The target is a mobilization protein from Enterococcus cecorum, or possibly one domain of it. The site is a long, mostly helical surface where leucines, isoleucines and aromatic rings lie alongside several acidic side chains. The binder is a 66-residue minibinder with two helices joined by a loop.

Target sequence: MEMKEIRIRNISSHEYEQLKKLAERLNYPNLNQFLLSQFKTIIDNGSLNYLHNEFVDELLELKELQKEINENMVKLQVTEIGLKNQVDQYGQAIMLWLELLEYSMKNVR

Starting binder: MEEERRELKKLAERIREKLARFGKAFIEILSSSSGSGSSSDFEYLRDLLKEIRADLKEFAKILREA

Predicted complex (target, then binder):
Amino acid sequence: MEMKEIRIRNISSHEYEQLKKLAERLNYPNLNQFLLSQFKTIIDNGSLNYLHNEFVDELLELKELQKEINENMVKLQVTEIGLKNQVDQYGQAIMLWLELLEYSMKNVR
Amino acid sequence: MEEERRELKKLAERIREKLARFGKAFIEILSSSSGSGSSSDFEYLRDLLKEIRADLKEFAKILREA
């Protein structure tokens, strides 16, 4: 894979020196390595935002559908333990993913 | 009847497998250390959710007609 370069223009002298000092304080070998780590953070945060924006509403909809199925199984006395446990596990998995996404968003901020 | 219950059991196993595949890919994106979240990864997740939604709706349909 080919490595790419970018050029950032219009950085003030004050901003440049503050970035250099920050890179030194955080024990990066140079400003370039510090900036690369920050670009990775931006990319990771973009992925979390995308997951949240694209999937939270869909996961909530699936949870509601799973809840409806579970309630109807009880009403219709479809009580086979293996099948009921599988449907319950769908809800647990969906809730875990929603909780992990919420936790990850809080830790980014 | 018993045939409907067999259909529900097969469908439940398909749903379980798809949920497991979603969870694996989802967690890999959340825990990736670099280059996380390509457009193909998100498309895979989106398509898989559509399949899960369709299977859950089919489950509900079979249940209502029982």
């Amino acid at each position: 894979m080919e490595m790419k370069e970018i050029r950032i223009r219009n950085i003030s002298s004050h901003e440049y020196e503050q970035l250099k000092k920050l890179a030194e304080r955080l024990n990066y070998p140079n400003l370039n390595q510090f900036l690369l780590s920050q670009f990775k953070t931006i990319i990771d945060n973009g992925s979390l935002n995308y997951l949240h924006n694209e999937f939270v509403d869909e996961l909530l909809e699936l949870k509601e559908l799973q809840k409806e199925i579970n309630e109807n199984m009880v009403k219709l006395q479809v009580t086979e333990i293996g099948l009921k446990n599988q449907v319950d596990q769908y809800g647990q998995a969906i809730m875990l993913w929603l909780e992990l996404l919420e936790y990850s968003m809080k830790n980014v901020r | 009847m018993e045939e409907e219950r067999r259909e529900l059991k097969k469908l439940a196993e398909r749903i379980r497998e798809k949920l497991a595949r979603f969870g694996k890919a989802f967690i890999e994106i959340l825990s990736s250390s670099s280059g996380s979240g390509s457009s193909s990864d998100f498309e895979y997740l989106r398509d898989l959710l559509k399949e899960i939604r369709a299977d859950l709706k089919e489950f509900a349909k079979i249940l209502r007609e029982a």

All structures and binding effects here are computed estimates that only experiments could confirm. Each candidate makes substitutions in the reference, the best binder so far.

## Candidate 1: L49I/L56F

On binder helix 2, L49 touches target F55 and E58, while L56 touches target L62, L65, I69 and Y90. After L49I/L56F, predicted affinity is higher, and this becomes the reference. I49 adds target L59 and L62, and F56 adds Q66 and I94. Both may fill the hydrophobic surface better, though their contributions cannot be separated.

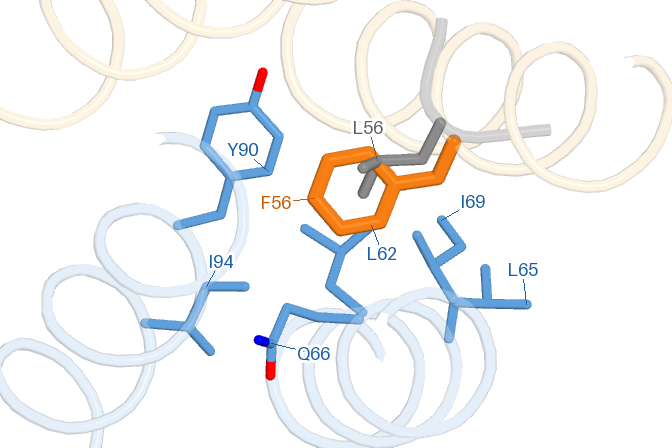
L56F beside target L62, L65, Q66, I69, Y90 and I94, with the old side chain gray, the new one orange and target residues blue. Each close-up shows one of several predicted models, with close polar atoms joined by dashes; only those that persist from model to model count as bonds in the text.

## Candidate 2: K9R

K9, on helix 1, only grazes target E80 in the reference. K9R makes predicted binding stronger and is carried forward. R9 forms a salt bridge with E80. Arginine may reach the carboxylate more easily than lysine, although this need not explain the whole gain.

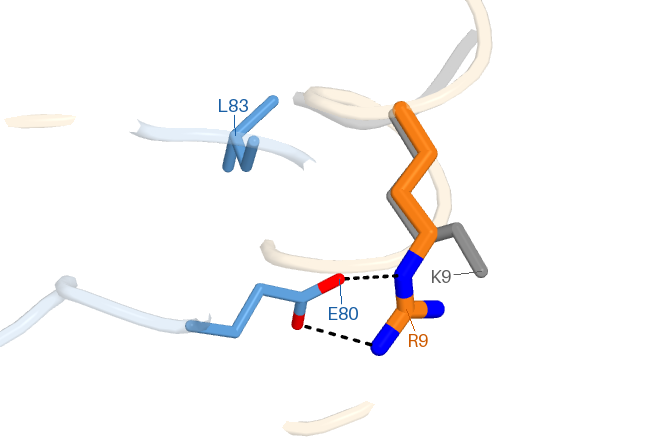
K9R with target E80 and L83.

## Candidate 3: I15F/F42Y/L63I

Binder I15 rests on target Y90, F42 on S47, Y50 and L51, and L63 on I69, M73 and V78. The binding outlook is likely strongly negative, so the reference stays. No reliable binding arrangement emerges, leaving no contacts to identify the harmful substitution.

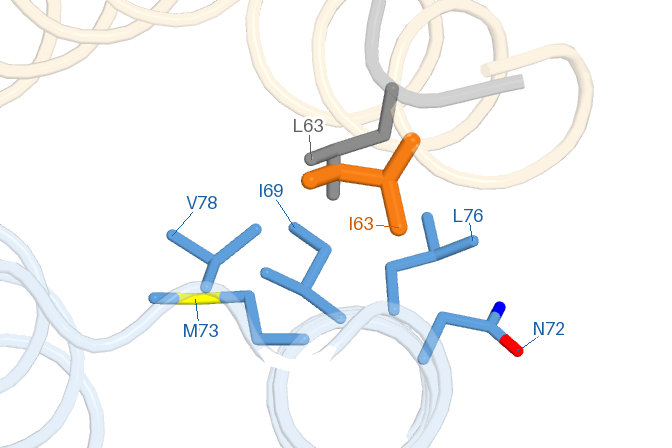
L63I with target I69, N72, M73, L76 and V78.

## Candidate 4: L19M/S33I/S36E

L19, on helix 1, contacts target Y90 and W97. In the binder loop, S33 brushes target K40 and S36 has no lasting partner. The modelled interface is plausibly more stable, making this the reference. M19 adds target I94, while I33 only skims D44 and E36 remains unengaged. Flexible methionine may fit well between the aromatic rings, but the loop substitutions could also contribute.

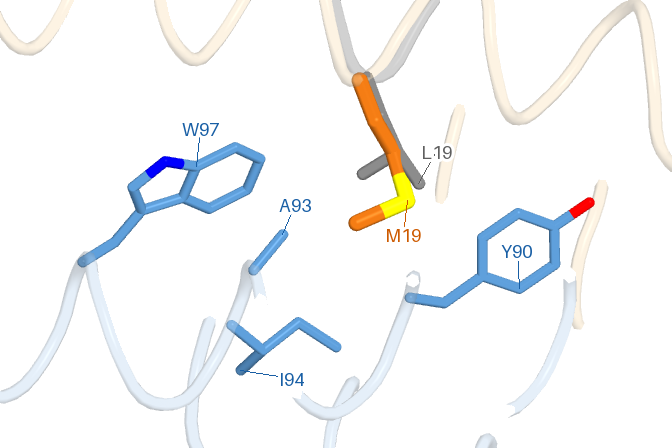
L19M with target Y90, A93, I94 and W97.

## Candidate 5: L30M/L63F

Binder L30 lies against target L51 and L100, and L63 against I69, M73, L76 and V78. After L30M/L63F, predicted affinity is much lower, and both are dropped. M30 trades target L51 for L48 and L101, and F63 adds N72. Binder R5, I27 and G35 lose contacts, suggesting that the new shapes disturb the wider fit.

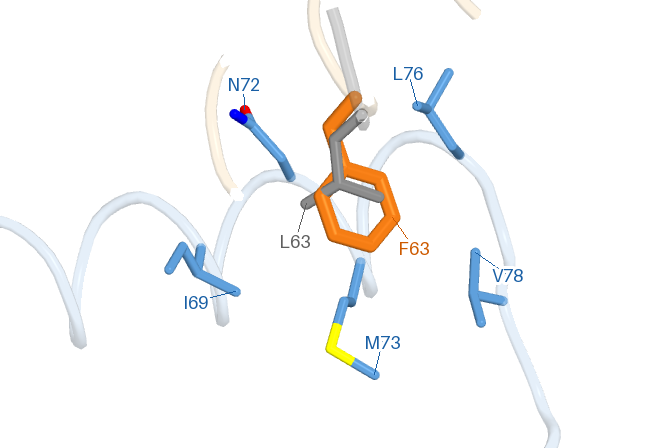
L63F with target I69, N72, M73, L76 and V78.

## Candidate 6: E13D/F22I

On helix 1, E13 lightly touches target Q86 and Y90, while F22 packs against target F55 and W97. E13D/F22I makes predicted binding far weaker and is rejected. D13 hydrogen-bonds to Q86, but I22 loses F55. Lost aromatic packing is a plausible cause, though this pair alone cannot establish it.

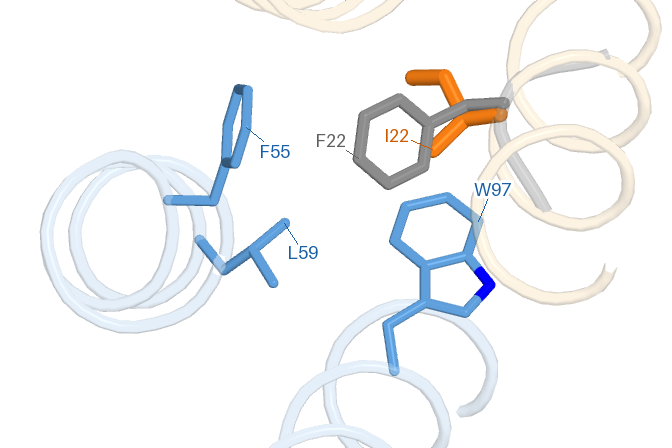
F22I with target F55, L59 and W97.

## Candidate 7: A12G/S39K

Binder A12 hydrogen-bonds through its backbone to target Y90, and S39, on helix 2, has no stable contact. The binding outlook is likely neutral, so the reference stands. G12 keeps the bond, which needs no side chain, and K39 finds no partner, probably explaining the tolerance.

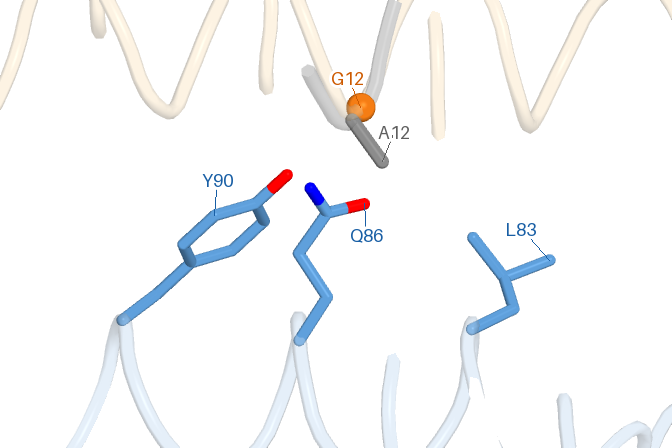
A12G with target L83, Q86 and Y90.

## Candidate 8: L45I

L45, on helix 2, rests on target F55. The modelled interface after L45I is plausibly as stable as before, and the reference remains. I45 keeps that contact, suggesting that either hydrophobic shape serves.

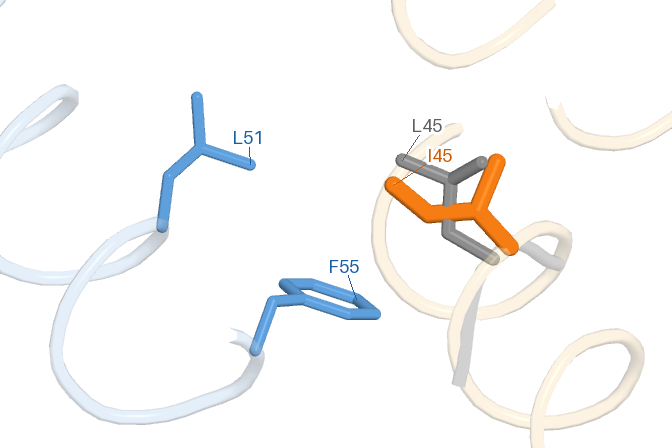
L45I with target L51 and F55.

## Candidate 9: F42I/R46W

Binder F42 covers target S47, Y50 and L51. R46 hydrogen-bonds to target Y50, forms a salt bridge with E54 and touches F55. After F42I/R46W, predicted affinity is about the same, and neither is kept. I42 retains only Y50. W46 loses the salt bridge but keeps the hydrogen bond and lies against E54, F55 and E58, so its broad ring may offset the losses.

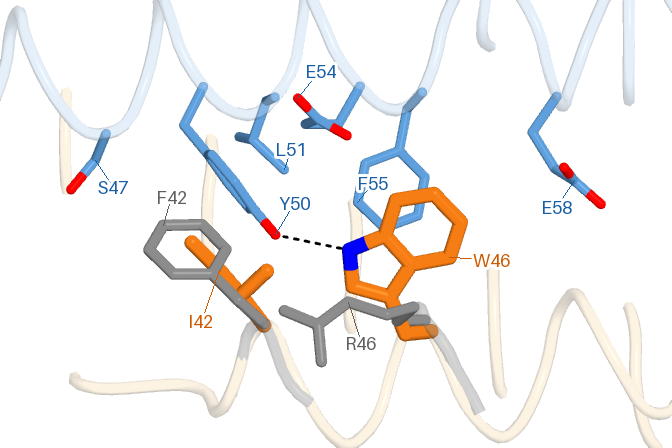
R46W and F42I with target S47, Y50, L51, E54, F55 and E58.

## Candidate 10: F22I

Binder F22 spans target F55 and W97. F22I alone makes predicted binding far weaker and is discarded. I22 touches only W97, while binder I27 loses target L100 and binder I49 loses E58 and L59. This substitution is enough to account for candidate 6. A short, branched side chain probably cannot bridge the two rings or support the surrounding packing.

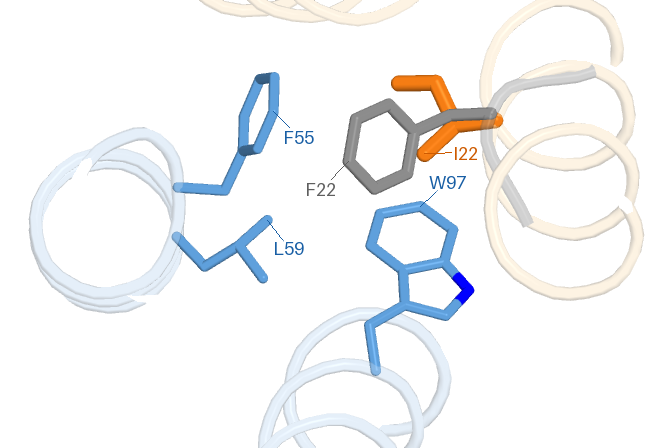
F22I with target F55, L59 and W97.

## Candidate 11: G23W/F42V/I49W

Binder G23 hardly meets target W97, F42 contacts S47, Y50 and L51, and I49 contacts F55, E58, L59 and L62. The binding outlook is likely strongly negative, and the reference holds. W23 reaches target L96, W97 and L100, but V42 keeps only Y50 and W49 loses L59 and L62. Since I42 shrinks the same contact in a neutral candidate, crowding by the tryptophans is a reasonable, unproven explanation.

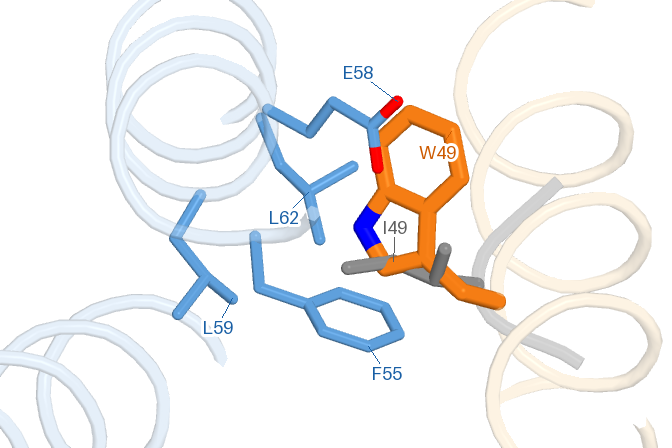
I49W with target F55, E58, L59 and L62.

## Candidate 12: F22H/L45D/F59L

Binder F22 touches target F55 and W97, L45 touches F55, and F59 touches I69, M73, L83 and V87. The modelled interface is plausibly far less stable, and the candidate is set aside. Its placement is too uncertain to read contacts. Polar histidine and charged aspartate probably suit the hydrophobic patch around target F55 poorly, but no substitution is isolated.

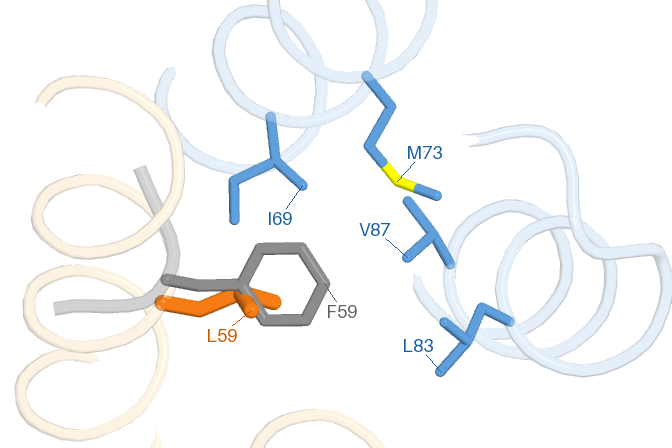
F59L with target I69, M73, L83 and V87.

## Candidate 13: L45V/A60M

On helix 2, L45 contacts target F55 and A60 just brushes target I69. After L45V/A60M, predicted affinity is essentially unchanged, as is the reference. V45 keeps F55, and M60 reaches target E68, I69 and N72. Binder L63 loses I69, so packing may simply be redistributed.

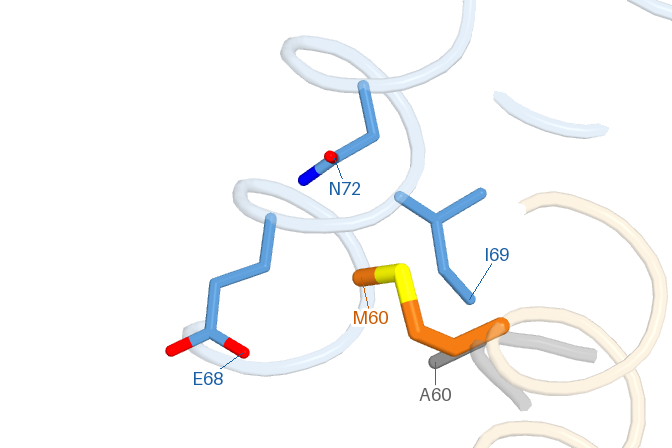
A60M with target E68, I69 and N72.

## Candidate 14: L8P/F56Y

L8, on helix 1, leans on target L83, while binder F56 sits among target L62, L65, Q66, I69, Y90 and I94. L8P/F56Y makes predicted binding weaker and is not retained. P8 nearly loses L83, whereas Y56 keeps its neighbours and hydrogen-bonds to Q66. Proline may distort the helix, or burying the tyrosine hydroxyl may cost more than its bond returns.

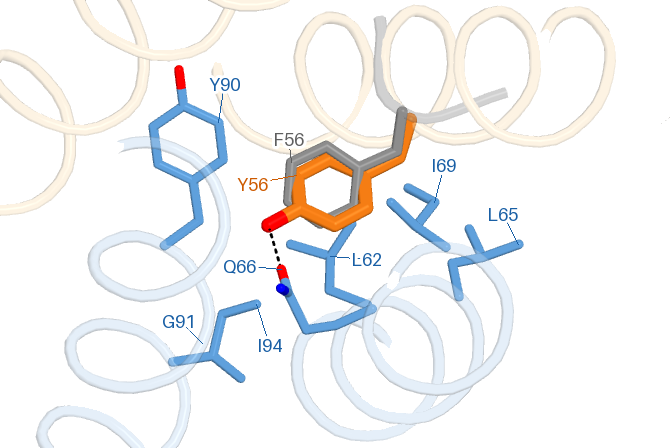
F56Y with target L62, L65, Q66, I69, Y90, G91 and I94.

## Candidate 15: E13G/F59L/A60L

Binder E13 grazes target Q86 and Y90, F59 contacts I69, M73, L83 and V87, and A60 skims I69. The binding outlook is likely neutral, leaving the reference in place. G13 scarcely touches Q86 and L59 keeps only I69, while L60 gains target E68, I69 and N72. The larger residue at 60 may compensate for the smaller one at 59.

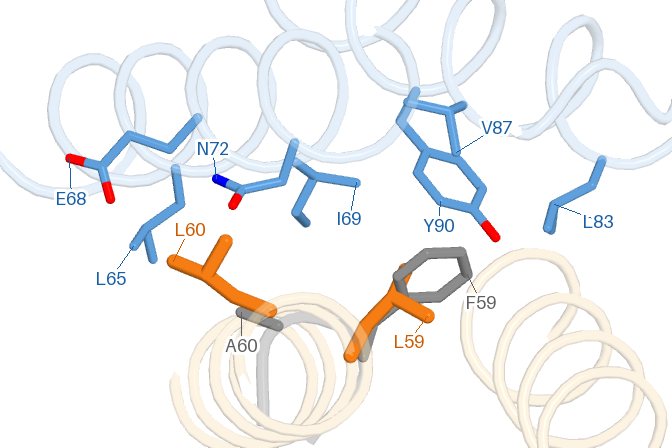
F59L and A60L with target L65, E68, I69, N72, L83, V87 and Y90.

## Candidate 16: R9N

Binder R9 packs against target E80 and forms a salt bridge with it. The modelled interface after R9N is plausibly as stable as before, so R9 stays. N9 only brushes target E80 and L83. The bridge thus appears dispensable, and contacts do not explain why arginine improves on lysine yet ties with asparagine.

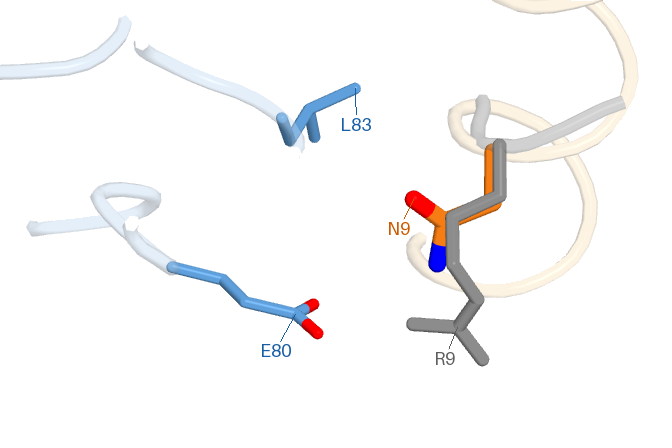
R9N with target E80 and L83.

## What the target wants

The best design is candidate 4, carrying K9R/L19M/S33I/S36E/L49I/L56F. Its interface is confidently modelled, and its predicted binding is far better than the starting binder's.

Final binder: MEEERRELRKLAERIREKMARFGKAFIEILSSISGEGSSSDFEYLRDLIKEIRADFKEFAKILREA

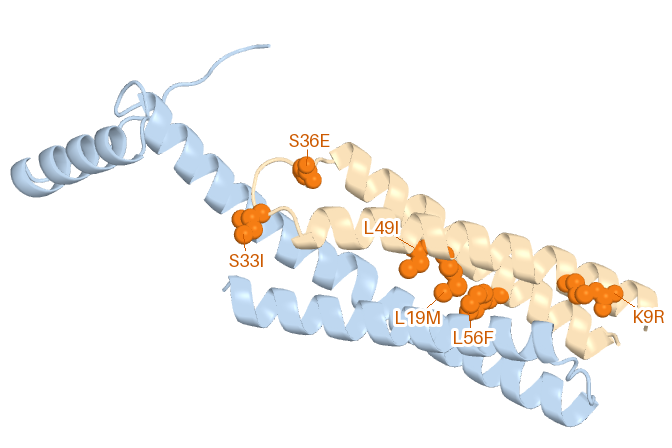
The final complex, with the target pale blue, the binder pale orange and side chains that differ from the start as orange spheres.

The predictions favor well-fitted hydrophobic side chains along both binder helices. The clearest preference is phenylalanine at 22, between target F55 and W97. Binder I49 against target L59 and L62, F56 among L62, L65, I69 and I94, and M19 beside Y90 and W97 also carry the interface, although each arrives with other substitutions. Binder F26, never varied, packs against target L51, W97 and L101.

Position 45 accepts leucine, isoleucine or valine. Binder R9 and R46 complement target E80 and E54, but neither salt bridge appears essential. Smaller hydrophobic residues at 42 and 59 are tolerated in candidates that enlarge a neighbour.

Above all, the predictions argue against isoleucine at 22. On evidence from combined substitutions only, they also discourage polar residues at 22 and 45, tryptophan at 23 and 49, proline at 8, tyrosine at 56, and replacing the leucines at 30 and 63. Extra contacts alone do not ensure stronger predicted binding, especially when existing packing is disturbed.